Interviewer: The target is a bAvd family protein from a Bacteroidota diversity-generating retroelement.

Target sequence: MDFRNLYAYQKSFELAMEIFELSKIFPKEEKYSLTDQVRRSSRSVCGNIAEAYRKRIYPNHFISKLTDSDAENSETNVWLEFALKCDYISKDSYDALLLKNIEIGKLINYMVSNPQKFGCVVGHSPKTETETEN

Starting nanobody: QVQLVESGGGLVQPGGSLRLSCAASGFTFSNYYMNWYRQVPGQGLEWVTSISVLGYTFYADSVKGRFTVSRDNPKSTVSLQMNSLKPEDTGVYYCMALEGITPPDEHWGQGTQVTVSS

Co-folded model of the target and the binder:
């Protein structure tokens, strides 16, 4: 019952580590710009998934933190495209990272669309004892 | 056909060690996240550990520091070294290979019994 067993967490963690290793060869000029930004955004994907899971008894927090994670994952996509266009990474490396980036986005969206599967009961409250008829 | 076969279970005294192995066939092993789960008597299925394609490991709090997962891609095996075993570790241990992403494609072994008892 730990966020570390989530596929989205494990796969985003692995991608963040790949980006860390790959970005070691980026030019020093990028240290406080592209390198910093792509490391930050890819790590934030993991952090937001963990926070969403720990707060899953609050549906609004669960969804909000997962959509934050999706946004950081999209931001990582943008930074990878810059790395490609600046010739810091090869097309083959970019394509491999992009596939993993897309996979993570689908996993996050699956969680948003299926909160009950992750211990988040939408519309639940401490005193909800009857169904709404209509 | 995807197959996962666990082995190495048995009876051991508290404080003892066991090494579980999972032999995989029927898929490209190096592309899969590998996982160990356990069925504890009187409880549901419990996640124990995972190892990623690149070898990053993740552990449940209850086993961290005592269990070590590893993989040998040339031999298509994942192993679980279990040290400092406790009666609470008793259960059927299952290997699971994670393929793809949506929906999660999980391939399960048949399990191996681990019993920690005096």
């Amino acid at each position: 019952m730990d966020f570390r067993n989530l596929y989205a967490y494990q796969k985003s963690f692995e991608l963040a580590m790949e980006i860390f290793e790959l970005s070691k060869i980026f030019p020093k000029e990028e240290k406080y710009s592209l390198t910093d930004q792509v490391r930050r955004s890819s790590r934030s994907v993991c952090g937001n998934i963990a926070e969403a899971y720990r707060k899953r008894i609050y549906p609004n927090h669960f969804i909000s933190k997962l959509t934050d994670s999706d946004a950081e994952n999209s931001e990582t996509n943008v930074w990878l495209e810059f790395a490609l266009k600046c010739d810091y990474i090869s097309k083959d490396s970019y394509d491999a990272l992009l596939l993993k980036n897309i996979e993570i986005g689908k996993l996050i969206n699956y969680m948003v669309s299926n909160p009950q599967k992750f211990g988040c009961v939408v519309g639940h409250s401490p005193k909800t004892e009857t169904e709404t008829e209509n | 056909q995807v197959q996962l076969v666990e082995s190495g279970g048995g009876l051991v005294q508290p404080g003892g060690s066991l090494r579980l192995s999972c032999a995989a066939s029927g898929f490209t092993f190096s592309n899969y996240y590998m996982n160990w789960y356990r069925q504890v008597p009187g409880q549901g299925l419990e996640w124990v550990t995972s190892i990623s394609v690149l070898g990053y490991t993740f552990y449940a709090d209850s086993v961290k520091g005592r269990f070590t997962v590893s993989r040998d891609n040339p031999k298509s095996t994942v192993s679980l070294q279990m040290n400092s075993l406790k009666p609470e570790d008793t259960g059927v241990y299952y290997c699971m290979a994670l393929e793809g992403i949506t929906p999660p494609d999980e391939h399960w072994g048949q399990g191996t019994q681990v019993t920690v008892s005096s």

How does the binder sit?

Designer: Every structure and outcome here is computed, with effects judged by comparing predicted interfaces rather than by measurement. Numbering is sequential along each chain.

The nanobody lies against a helical face. Its CDR2 and Y33 of CDR1 cover the target from Y9 to E18, while CDR3 reaches target Y7, E103, K106 and L107. Framework W47 rests on target R4 and N5, and framework D61 and K64 sit near like charges, target D2 and R4.

Interviewer: Binder F58, in CDR2, lies against target Y9, Q10 and F13. What does F58->Y do?

Designer: The variant is much less likely to bind, by the model, and has no reliable pose. The added hydroxyl may be hard to accommodate where the ring meets the helix.

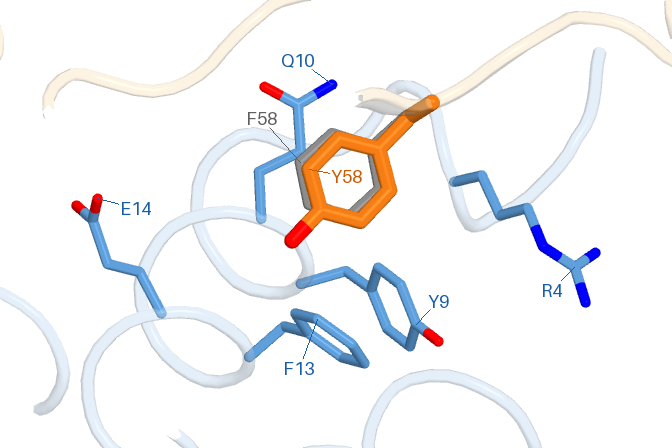
F58->Y overlaid on the earlier pose near target Y9, Q10 and F13, with the old side chain gray, the new one orange and target residues blue. In every panel, a dashed line is a polar contact in that particular model; only those that persist from model to model count as bonds in the text.

Interviewer: L54, also in CDR2, touches target E14 and E18, and its backbone hydrogen-bonds to E14. What about L54->Y?

Designer: It is predicted to bind more weakly. The model cannot place it with confidence, so I can only suggest that the ring is too large here.

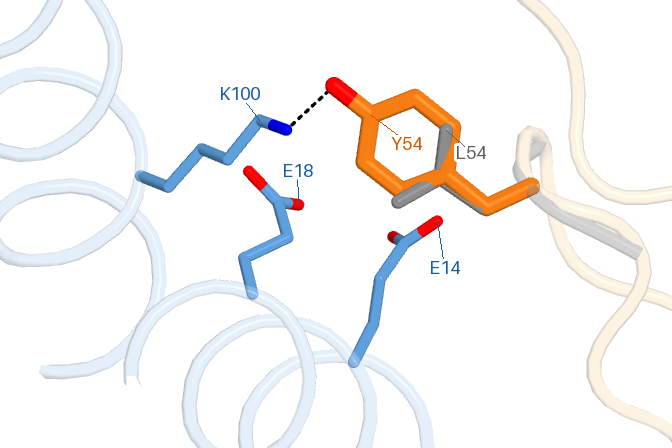
L54->Y with target E14, E18 and K100.

Interviewer: CDR2's S52 hydrogen-bonds to target E14. How does S52->T fare?

Designer: Predicted binding is tighter, and this becomes the incumbent. Threonine keeps the hydrogen bond, and binder F58 gains contact with target R4. The extra methyl may steady the loop while leaving the hydroxyl available.

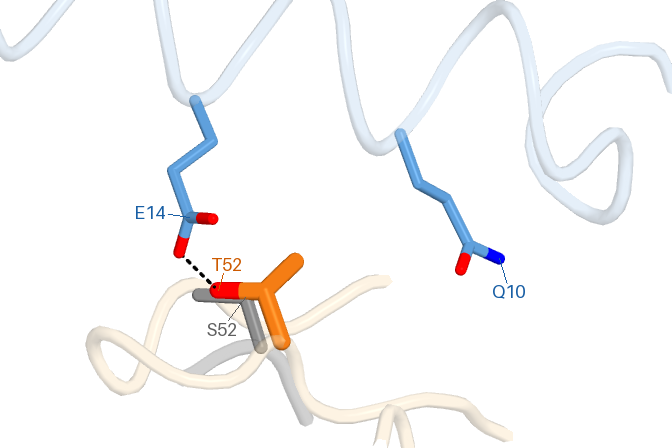
S52->T with target Q10 and E14.

Interviewer: Binder V53 only grazes target E14, and E99 in CDR3 has no steady partner. What happens with V53->T/E99->K?

Designer: By the model, the pair is more likely to bind, so both carry forward. T53 hydrogen-bonds to E14, while K99 just brushes target Y7. Binder T52 now also nestles against E14, and the G100 backbone bonds to Y7, though binder P103 leaves target Y110. A hydroxyl should suit a carboxylate better than a methyl does, but this variant cannot separate the substitutions.

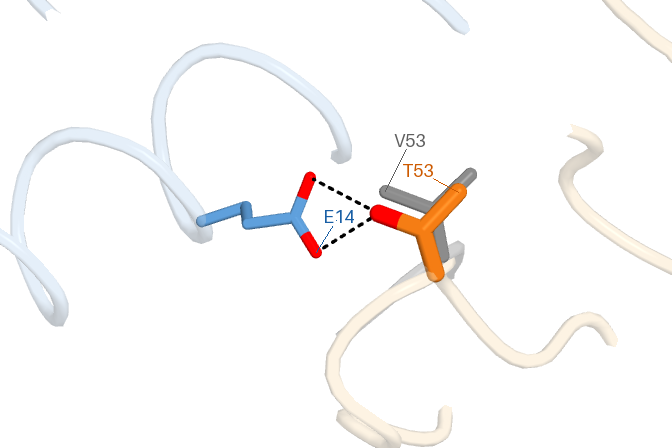
V53->T with target E14.

Interviewer: I101 in CDR3 rests on target E103, K106 and L107. And I101->V?

Designer: The new incumbent has valine, since it is predicted to bind more tightly. It touches the same residues, so the contacts don't explain the gain. The shorter side chain may simply fit more easily.

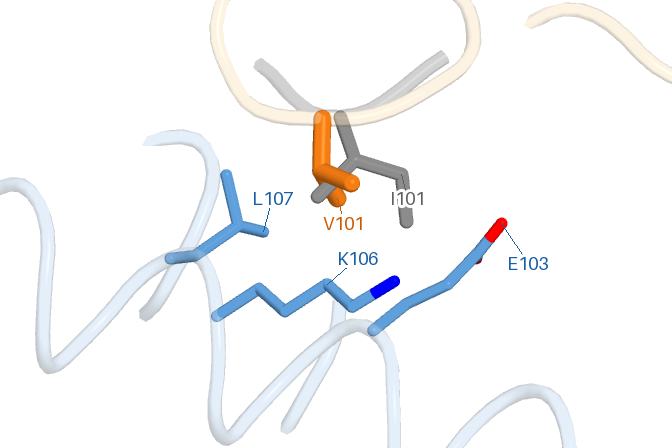
I101->V with target E103, K106 and L107.

Interviewer: Binder Y33 now lies across target Y7, Q10, K11 and E14, hydrogen-bonding to E14. What comes of Y33->P?

Designer: That variant is less likely to bind, by the model. Proline scarcely reaches K11, and CDR3 loses both G100's bond to target Y7 and V101's contact with target K106. Tyrosine probably serves through both its broad ring and its hydroxyl.

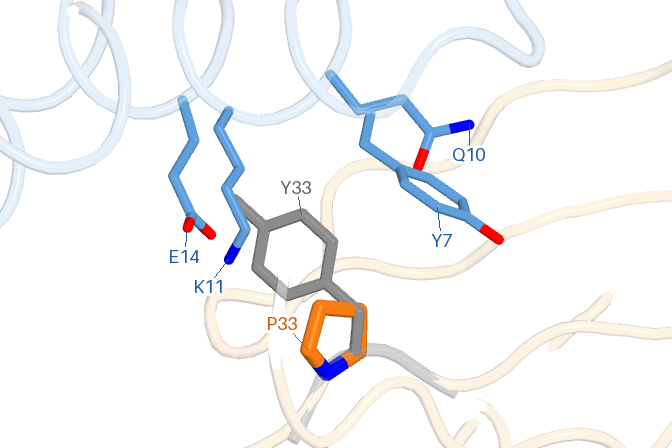
Y33->P with target Y7, Q10, K11 and E14.

Interviewer: L98 in CDR3 leans on target Y7. What does L98->P change?

Designer: Predicted binding is about the same, and the incumbent keeps leucine. Proline still meets Y7. The G100 backbone bond disappears while binder P104 gains target Y110, so those changes may offset each other.

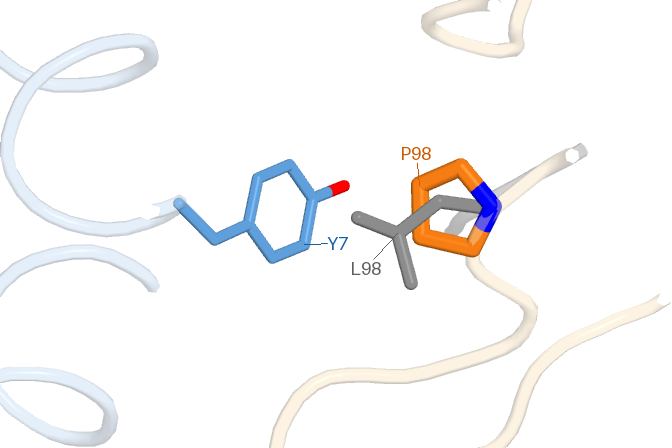
L98->P with target Y7.

Interviewer: Y56 in CDR2 covers target F13, E14 and M17, and binder V101 meets target E103, K106 and L107. What about Y56->N/V101->I?

Designer: Together they are predicted to bind far more weakly. N56 retains only F13, and I101 misses K106. Asparagine probably cannot replace a ring over that partly hydrophobic patch, but isoleucine has already ranked below valine, so both may contribute.

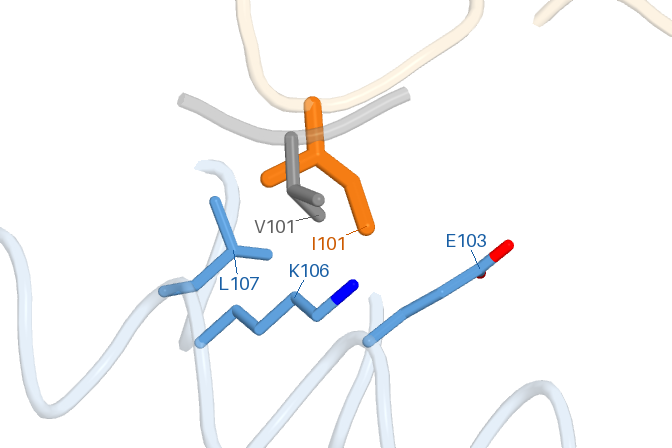
V101->I with target E103, K106 and L107.

Interviewer: G100 in CDR3 has its backbone bond to target Y7. How does G100->Y do?

Designer: The model makes it much less likely to bind. The tyrosine hardly touches target E103, and the backbone bond is gone. Binder Y33 loses Y7, and V101 loses target E103 and K106, which suggests that the added bulk displaces the loop.

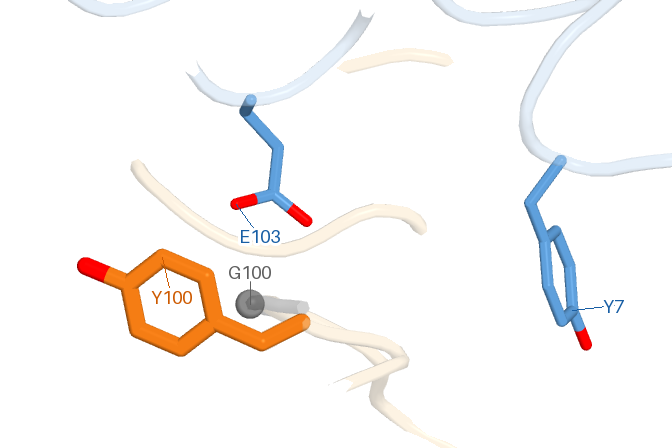
G100->Y with target Y7 and E103.

Interviewer: Take F58->T/K99->Y, where binder F58 sits on target Y9, Q10 and F13, and binder K99 skims target Y7.

Designer: Predicted binding is far weaker, with no dependable pose. Removing the well-packed ring is a plausible cause, although the tyrosine's share is unknown.

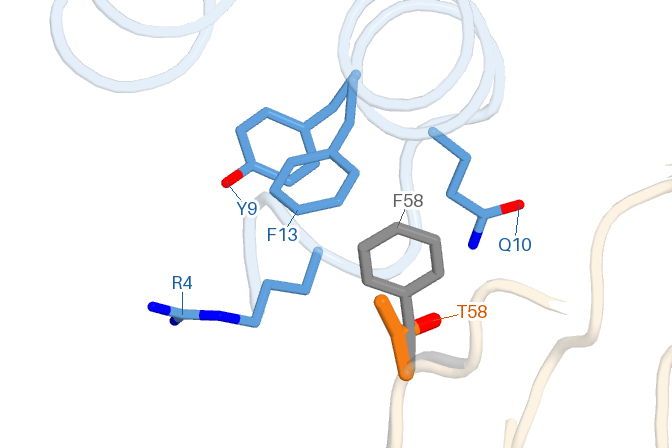
F58->T overlaid on the earlier pose near target R4, Y9, Q10 and F13.

Interviewer: What about G100->L, at the binder glycine that bonds to target Y7?

Designer: By the model, it is far less likely to bind. Leucine contacts target Y7 and K11, and new hydrogen bonds join binder T102 to target E103 and binder E106 to Y7. However, the backbone bond goes, binder Y33 loses Y7 and K11, and binder Y56 loses target E14. Leucine seems to take space that Y33 needs, so new contacts need not mean a better interface.

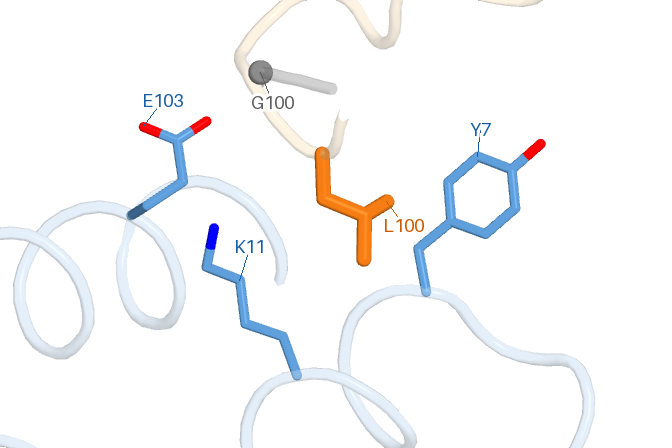
G100->L with target Y7, K11 and E103.

Interviewer: Binder Y33 spans target Y7, Q10, K11 and E14, and S50 in CDR2 hydrogen-bonds to Q10. What is the result of Y33->R/S50->L?

Designer: The variant is predicted to bind much more weakly, and its placement is uncertain. It gives up both an aromatic surface and a small hydrogen-bonding side chain, and either loss could matter.

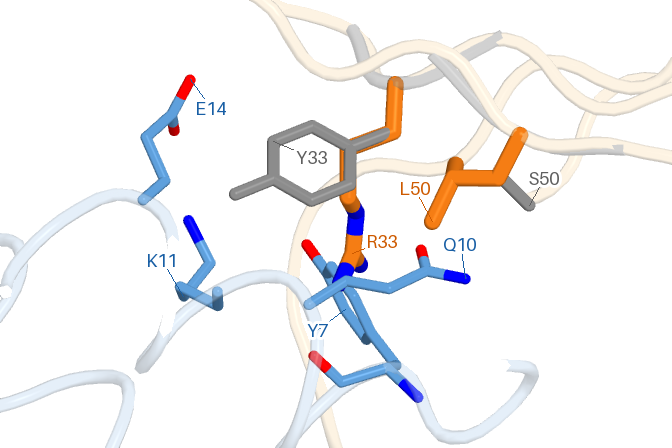
Y33->R/S50->L overlaid on the earlier pose near target Y7, Q10, K11 and E14.

Interviewer: And Y56->T/G100->E, replacing the ring on target F13, E14 and M17 and the glycine bonded to target Y7?

Designer: Binding is much less likely, by the model, and no trustworthy pose emerges. Threonine offers less surface, while glutamate may crowd the loop and bring a like charge near target E103. Their effects cannot be separated.

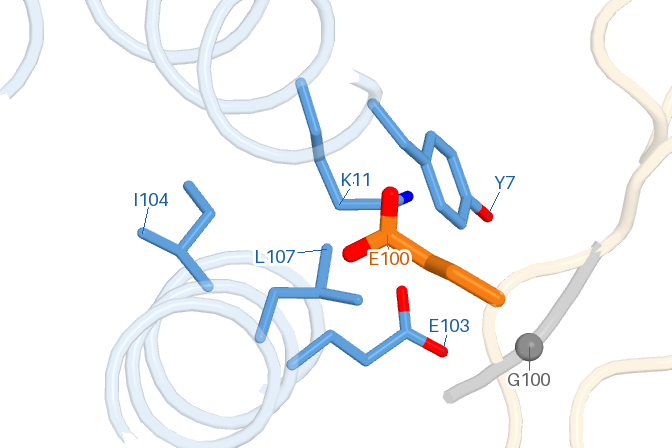
G100->E overlaid on the earlier pose near target Y7, K11, E103 and L107.

Interviewer: Binder T53 hydrogen-bonds to target E14. What does T53->V show?

Designer: Predicted binding becomes far weaker. Valine makes only glancing contact with E14, and binder T52 no longer packs against it. The two side chains are similar in shape, so the hydroxyl appears to be what counts. This supports a role for T53 in the earlier paired gain, while leaving the value of K99 open.

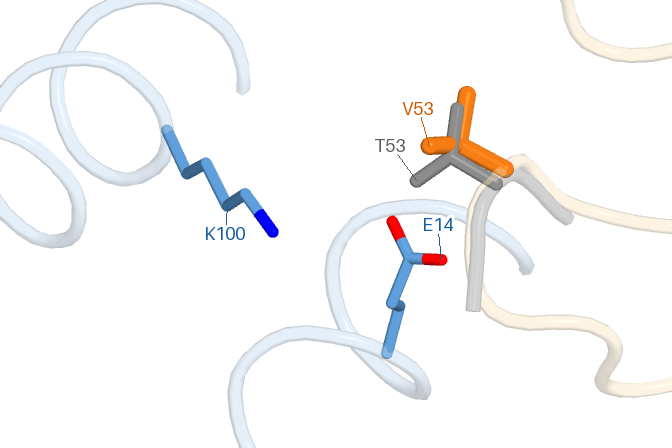
T53->V with target E14 and K100.

Interviewer: Binder F58 contacts target Y9, Q10 and F13, and binder V101 contacts target E103, K106 and L107. How about F58->Y/V101->Q?

Designer: The model rates it far less likely to bind and finds no convincing pose. F58->Y alone does that to the starting design, so this says little about glutamine.

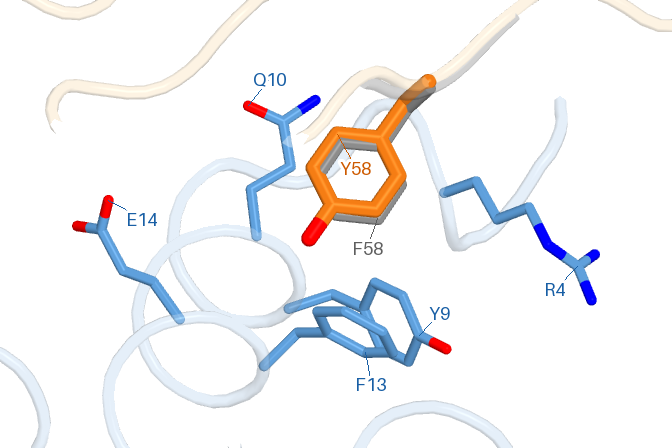
F58->Y overlaid on the earlier pose near target R4, Y9, Q10 and F13.

Interviewer: In CDR3, K99 brushes target Y7 and G100 bonds to it. What happens with K99->Y/G100->W?

Designer: Much weaker binding is predicted. Y99 finds no steady partner, while W100 lies against target K11, K100 and E103. Binder T102 gains target E103 and K106, and binder E106 bonds to Y7. Yet G100's backbone bond is lost, Y33 leaves Y7, and V101 leaves E103 and K106. This resembles the disruption from G100->Y, though Y99 may contribute.

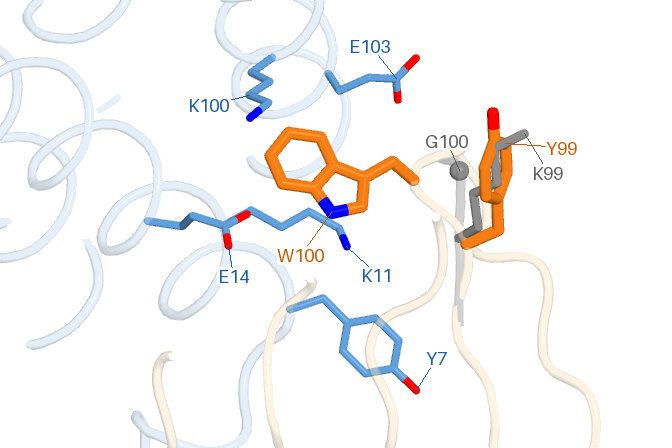
K99->Y/G100->W with target Y7, K11, K100 and E103.

Interviewer: Binder S50 hydrogen-bonds to target Q10. What about S50->P?

Designer: It is far less likely to bind, by the model. Proline still touches Q10 but has no hydroxyl to bond with it, and may also strain the binder's strand.

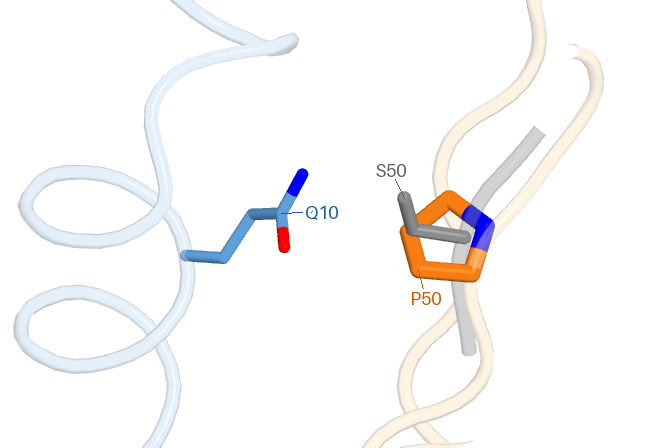
S50->P with target Q10.

Interviewer: Which design comes out best overall?

Designer: The incumbent carrying S52->T/V53->T/E99->K/I101->V. It is predicted to bind much more tightly than the start, with a confidently modelled interface.

Final sequence: QVQLVESGGGLVQPGGSLRLSCAASGFTFSNYYMNWYRQVPGQGLEWVTSITTLGYTFYADSVKGRFTVSRDNPKSTVSLQMNSLKPEDTGVYYCMALKGVTPPDEHWGQGTQVTVSS

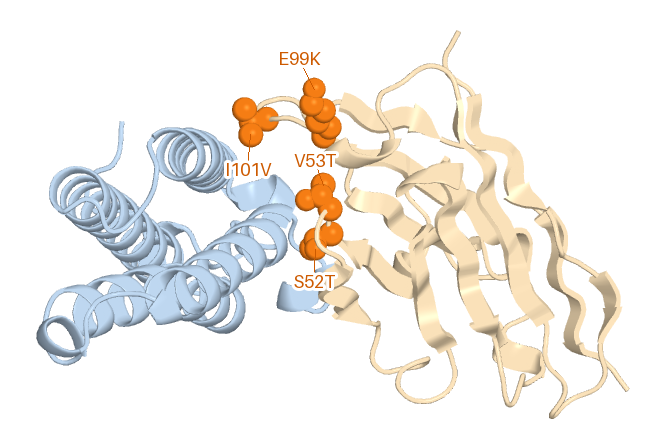
The final complex, with the target pale blue, the binder pale orange and side chains that differ from the start as orange spheres.

Interviewer: What does this target want from a binder?

Designer: The predictions favor hydrogen-bond donors around target E14, supplied by binder Y33, T52, T53 and the L54 backbone, with S50 bonding to target Q10. They favor phenylalanine at binder position 58 over target Y9, Q10 and F13, and retain Y56 over F13 and M17, although Y56 is only replaced in pairs. In CDR3, they favor glycine at 100 beside target Y7 and a compact valine at 101 against target E103, K106 and L107. Position 98 accepts leucine or proline.

On the binder, they argue against bulk at 100, tyrosine at 54 or 58, proline at 33 or 50, and losing the hydroxyl at 53.